User: An exposed methionine ringed by acidic side chains marks this site on a Streptomyces HEAT repeat domain-containing protein.

Target: MWMLVAAFREEGSVVVRQPEGLISVLLDRAARIDERDDAAMDLEAYSGELVVKALVEVASSPVEDELVLDSAAESLGRILARDGGCPEGLLASLRPDAKRIVEEVLRASRQVE

Starting minibinder, 66 residues: SPEEEAVAAALAILQRLYKKLEAGEKVTNEEYRQAKIFRRQLSNDPDVLALFDQVSDLFYKARDAQ

Structure prediction before any mutation:
Amino acid sequence: MWMLVAAFREEGSVVVRQPEGLISVLLDRAARIDERDDAAMDLEAYSGELVVKALVEVASSPVEDELVLDSAAESLGRILARDGGCPEGLLASLRPDAKRIVEEVLRASRQVE
Amino acid sequence: SPEEEAVAAALAILQRLYKKLEAGEKVTNEEYRQAKIFRRQLSNDPDVLALFDQVSDLFYKARDAQ
Repeated sequence: MWMLVAAFREEGSVVVRQPEGLISVLLDRAARIDERDDAAMDLEAYSGELVVKALVEVASSPVEDELVLDSAAESLGRILARDGGCPEGLLASLRPDAKRIVEEVLRASRQVE
Repeated sequence: SPEEEAVAAALAILQRLYKKLEAGEKVTNEEYRQAKIFRRQLSNDPDVLALFDQVSDLFYKARDAQ
């Protein structure tokens, strides 16, 4: 189990940190689709540039599995709604199906207030 | 109670998805994602977890058969 080997680069010690472990699984095309999908969904609980970037990478990929893409787009939309908005140009980079999902999530969050 | 109502609603939906999959009917990615959300939100309820596991097993078997 590899994930326990993730480290603080400068110290040589091994500490597994989230969300880095989830990002690693999400971006690992050799991992099982179920595991990657779970990682995409679990990332919703996190914030930050690295998480958003990883979800955008999946949601903008023309070759991504539809299940994983849908979950990444949902999590991305919920993070953006929680963080108070969408960076300029982010939506334009997404596949159309992922963009629709993010827009729907953002719209729904404004109506719930 | 709101928790009991949430569990009952989740079980009803999961049972419907299970029956669809058992009958060979298609369950969409959106429907399956909702099932995963129920499992995560109600992870302390053993009936939800057990029924979700049955739905998940059938969902992935159906995908693999394509």

Model: Every structure and binding effect here is computed, not measured. Each step compares binder swaps with the reference, the best design so far.

User: Would R40Y/Q41D bind any differently from the start?

Model: Yes, more weakly, by prediction. On binder helix 2, R40 lies against target M41 and pairs with target D42, while binder Q41 has no steady contact. Tyrosine cannot keep that salt bridge, though the variant's placement is uncertain.

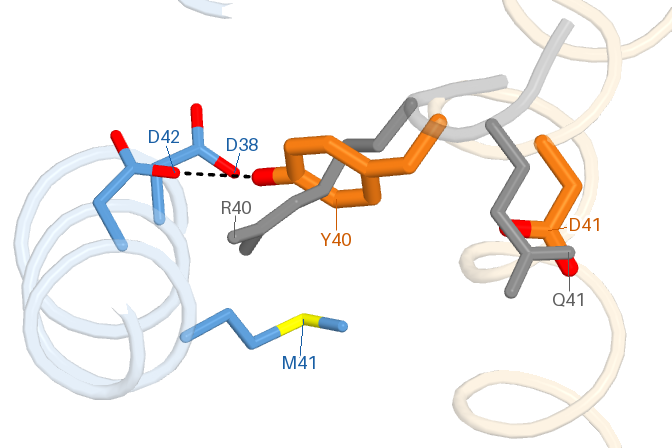
R40Y/Q41D, with old side chains gray, new ones orange, and target D38, M41 and D42 blue. In every panel, a dashed line is a polar contact in that particular model; some don't hold up in repeat predictions, and the text doesn't count them.

User: Summarise what K36H does to binding.

Model: It reduces predicted binding. K36, on helix 2, bridges target D37 and D38 and touches target M41. No reliable pose emerges, but histidine is probably too short and too weakly charged to replace it.

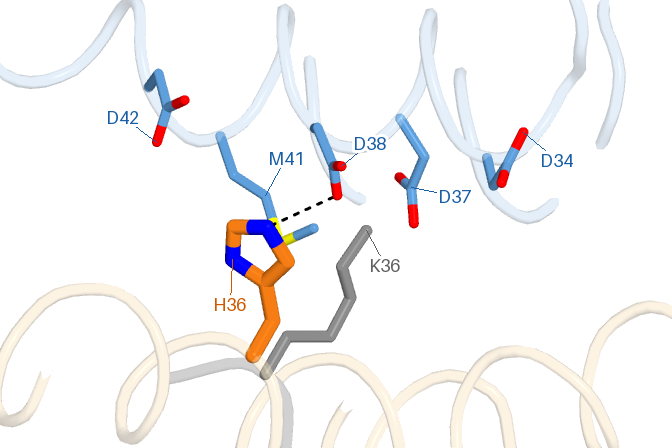
K36H beside target D37, D38 and M41.

User: Does R33H/K36E/R39A make a weaker binder?

Model: Yes, a much weaker one in the model. The original helix 2 residues form salt bridges with target D70, D37 and D38. The variant cannot be placed confidently; removing positive charges and adding a negative one plausibly suits this acidic surface poorly.

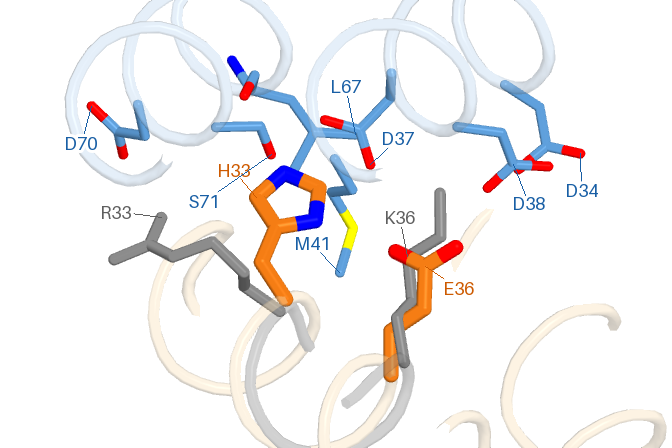
R33H and K36E laid onto the reference pose, near target D37, D38 and D70.

User: Is Y32K/F59N/Y60F favourable?

Model: No, it is predicted to be unfavourable. Binder Y32 and Y60 rest on target L67, which F59 grazes, and Y60 also meets target D34. Losing aromatic cover may matter, but the new contacts are uncertain.

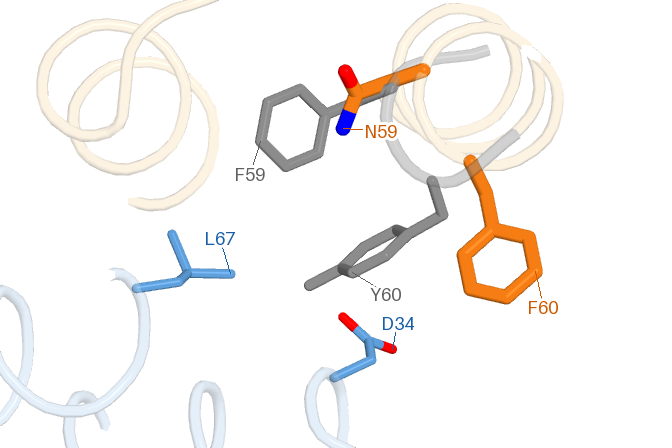
Y60F and F59N laid onto the reference pose, near target D34 and L67.

User: Is K36N harmful or helpful?

Model: Harmful, the prediction suggests. There is no dependable pose, but neutral asparagine cannot reproduce lysine's salt bridges to target D37 and D38. The start remains the reference.

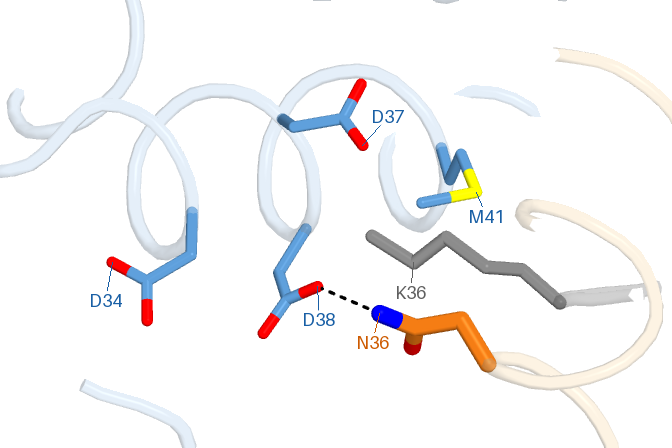
K36N beside target D37, D38 and M41.

User: Would Q41D alone change binding?

Model: Yes, predicted binding is far stronger, and this becomes the reference. Neither side chain touches the target steadily, so local contacts don't explain it, although binder F59 and R63 now settle against target L67. The comparison points to R40Y as the first step's liability.

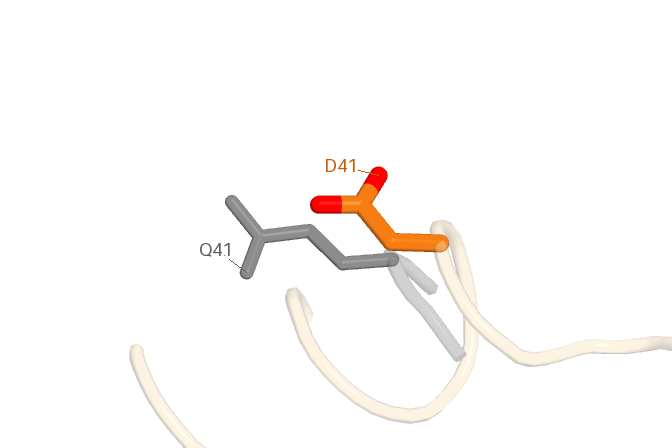
Q41D, with no target residue close enough to draw.

User: Summarise the effect of N29L/Y32F/R33L.

Model: Predicted binding is enhanced, and all three swaps carry forward. L29 keeps N29's contact with target L67 but loses a hydrogen bond to target D70. F32 rests on target L67, which Y32 only grazes in the reference. There, R33 pairs with target E44 but sits near positive target R78; L33 instead lies against target D70. Better hydrophobic packing and less repulsion may both contribute.

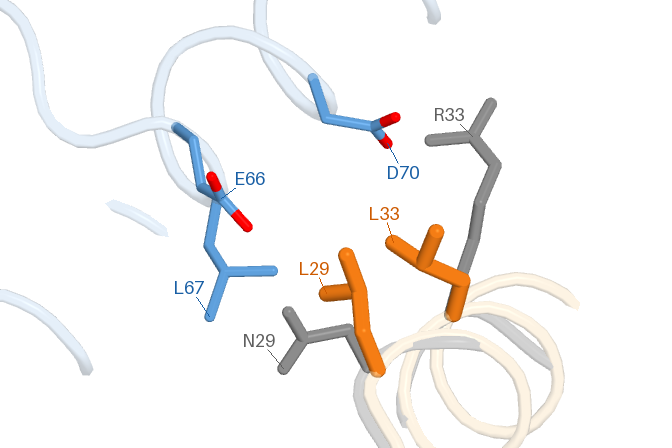
R33L and N29L near target E66, L67 and D70, with the old binder laid onto the new pose.

User: Does I13F/R40M weaken binding?

Model: No, modelled binding strengthens, and both swaps join the reference. Binder position 13, on helix 1, has no steady contact either way. M40 gives up arginine's hydrogen bonds and its salt bridge to target E44, but nestles among target M41, E44, E74, S75 and R78. Binder R39 also loses its bridge to target D38. Removing a positive charge beside target R78 may help, though neither swap is tested alone.

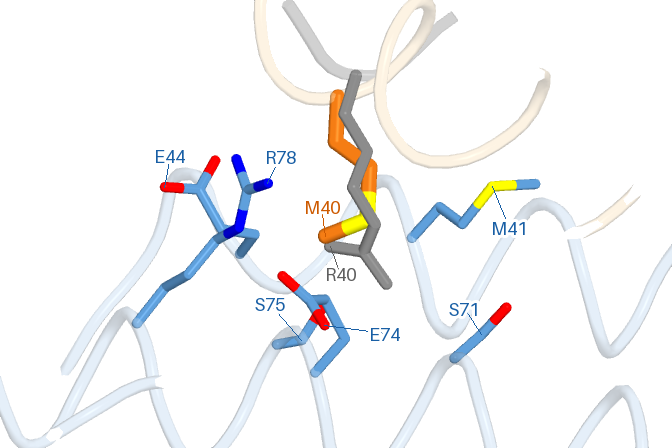
R40M among target M41, E44, E74, S75 and R78.

User: Is K36L a favourable change?

Model: No, it is computed to be strongly unfavourable. K36 now bridges target D37 and D70 and hydrogen-bonds to target S71 and the backbone of target L67. Leucine's side chain can do none of this, and no trustworthy pose results.

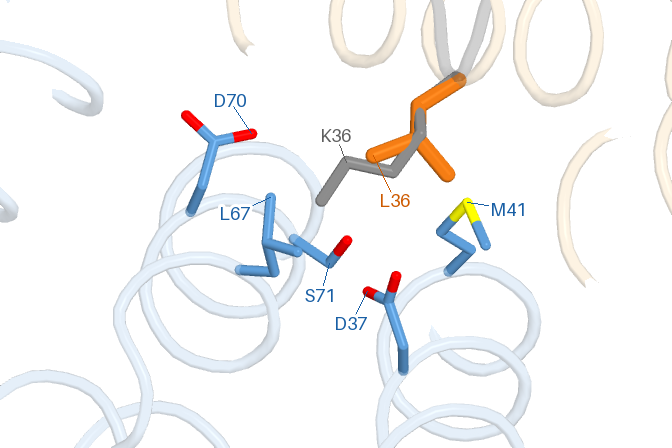
K36L laid onto the reference pose, near target D37, D70 and S71.

User: Does F52Q harm or help?

Model: It greatly harms predicted binding. F52, on helix 3, presses against target M41, whereas glutamine finds no steady partner. The binder shifts, separating its L33 and K36 from target D70 and its R63 from target L67. The ring may brace the whole arrangement.

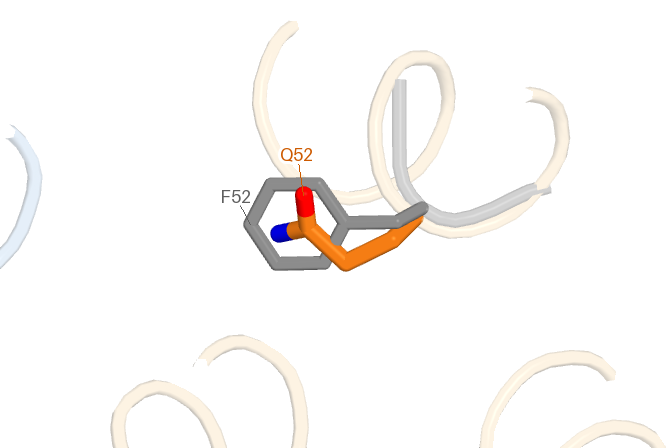
F52Q, with the old binder laid onto the new pose and no target residue close enough to draw.

User: Would K36R/D41E/Y60W bind differently from the reference?

Model: Yes, far more weakly, by prediction. In the reference, K36 holds its polar network, D41 pairs with target R78, and Y60 hydrogen-bonds to target D37. Each replacement is chemically similar but larger, so poor fit is plausible, though no reliable pose confirms it.

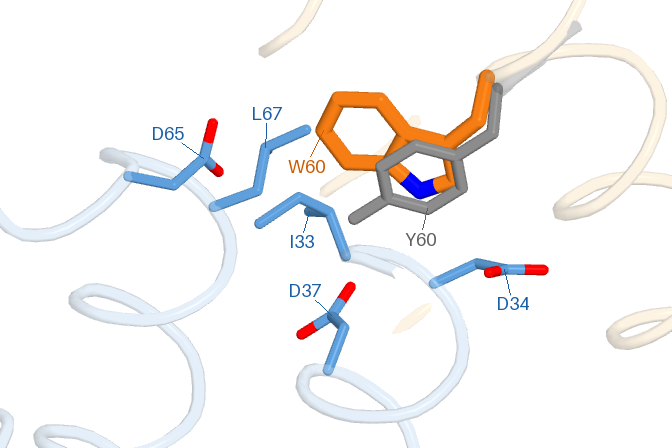
Y60W laid onto the reference pose, near target I33, D34, D37 and L67.

User: What is the consequence of L29E/R63E?

Model: Sharply reduced binding is expected. Both original residues touch target L67, and R63, on helix 3, pairs with target D65. Placement is uncertain, but the target's acids probably repel the glutamates.

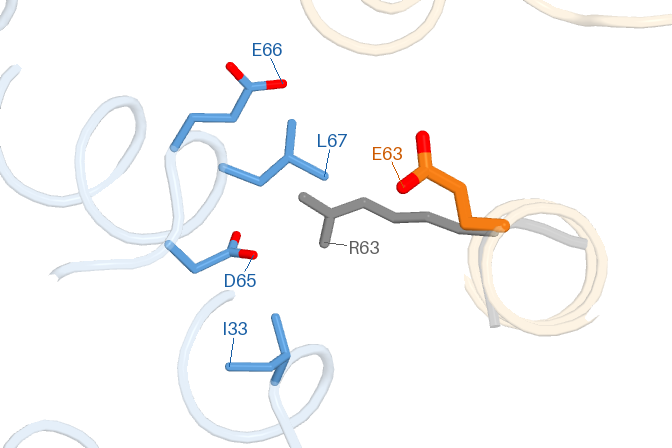
R63E laid onto the reference pose, near target D65, E66 and L67.

User: Does L33Y/R39Q/R63K make a weaker binder?

Model: Yes, much weaker in the model. L33 touches target D70, while R39 and R63 bridge target D42 and D65 respectively. Added bulk, lost charge or shorter reach could each matter; the new contacts are unresolved.

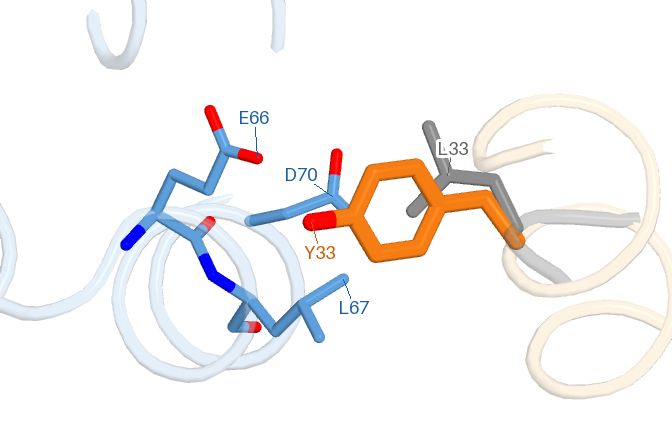
L33Y laid onto the reference pose, near target E66, L67 and D70.

User: Is F32E/Y60I/R63H favourable?

Model: No, the prediction is very unfavourable. All three original residues enclose target L67, and Y60 also lies along target I33, D34 and D37. The swaps probably dismantle that cover, though the variant has no convincing pose.

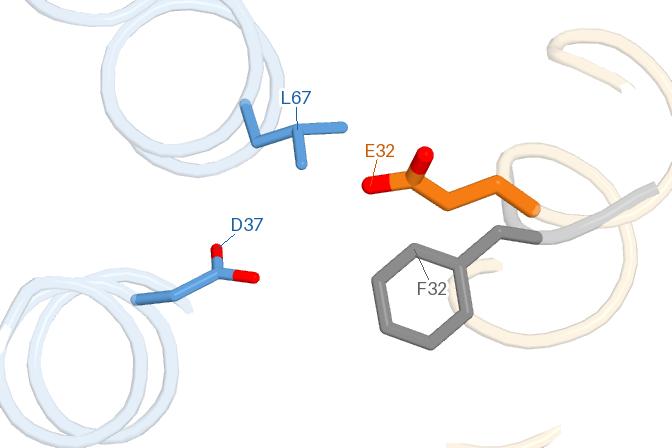
F32E laid onto the reference pose, near target D37 and L67.

User: Is D41I harmful or helpful?

Model: Very harmful, as modelled. Aspartate forms a salt bridge with target R78, which isoleucine merely brushes. Binder I37 also loses target E74, and M40 loses target E44 and S75, suggesting the charge pair secures this edge.

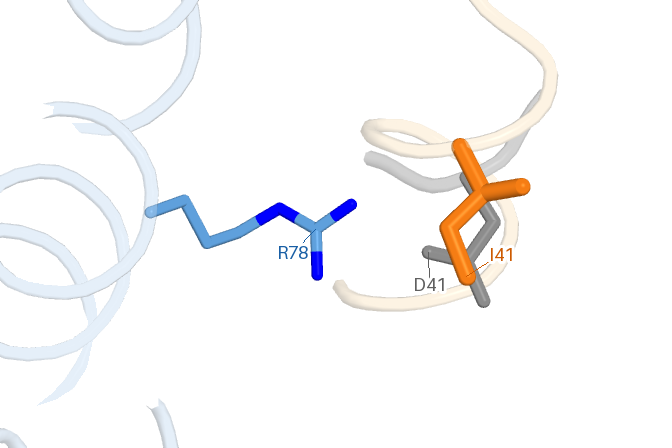
D41I beside target R78.

User: Would I37K/Y60F bind any differently?

Model: Yes, it is expected to bind more weakly. On helix 2, K37 replaces isoleucine's packing against target E74 with a salt bridge. F60 keeps tyrosine's packing but lacks its hydrogen bond to target D37, and binder R63 leaves target L67. The new bridge apparently fails to compensate, although either swap could be responsible.

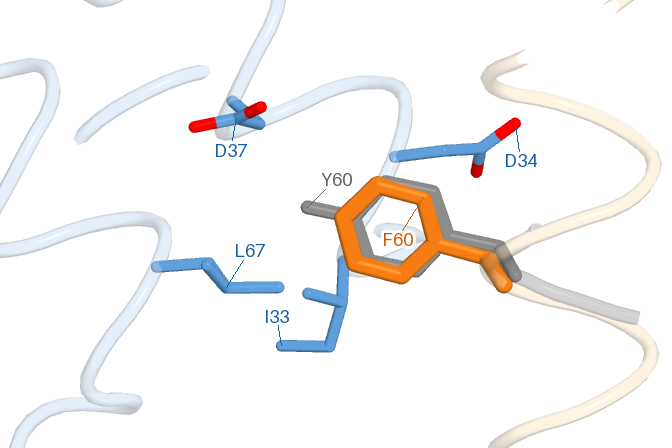
Y60F beside target I33, D34, D37 and L67.

User: Which design ranks highest?

Model: The one carrying I13F/N29L/Y32F/R33L/R40M/Q41D, with a confidently modelled interface and far better predicted binding than the start.

Its sequence: SPEEEAVAAALAFLQRLYKKLEAGEKVTLEEFLQAKIFRMDLSNDPDVLALFDQVSDLFYKARDAQ

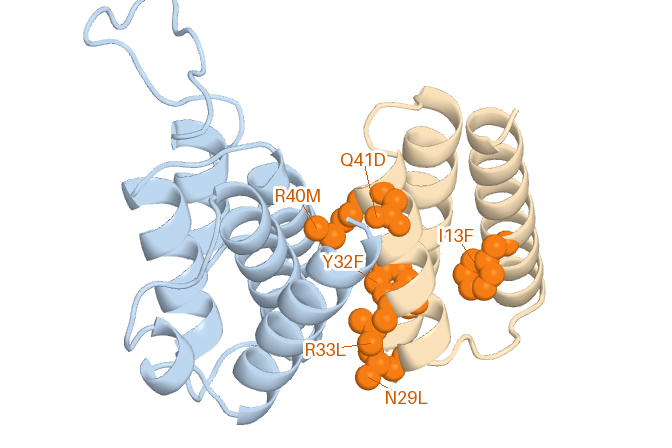
The final complex, with the target pale blue, the binder pale orange and side chains that differ from the start as orange spheres.

User: What does this target want from a binder?

Model: The predictions favour matched charges and hydrophobic cover from helices 2 and 3. Binder K36 sits between target D37 and D70, binder R39 and R63 meet target D42 and D65, and binder D41 faces target R78. Binder M40 and F52 cover target M41, while binder L29, F32, F59 and Y60 surround target L67, with the tyrosine's hydroxyl reaching target D37.

Single swaps support lysine at binder position 36, aspartate at 41 and phenylalanine at 52; the other preferences rest on grouped swaps and contacts. The predictions argue against removing the charge at 36, placing acids opposite the target's acids, putting polar residues in place of the hydrophobic cover, and enlarging several well-fitted side chains at once.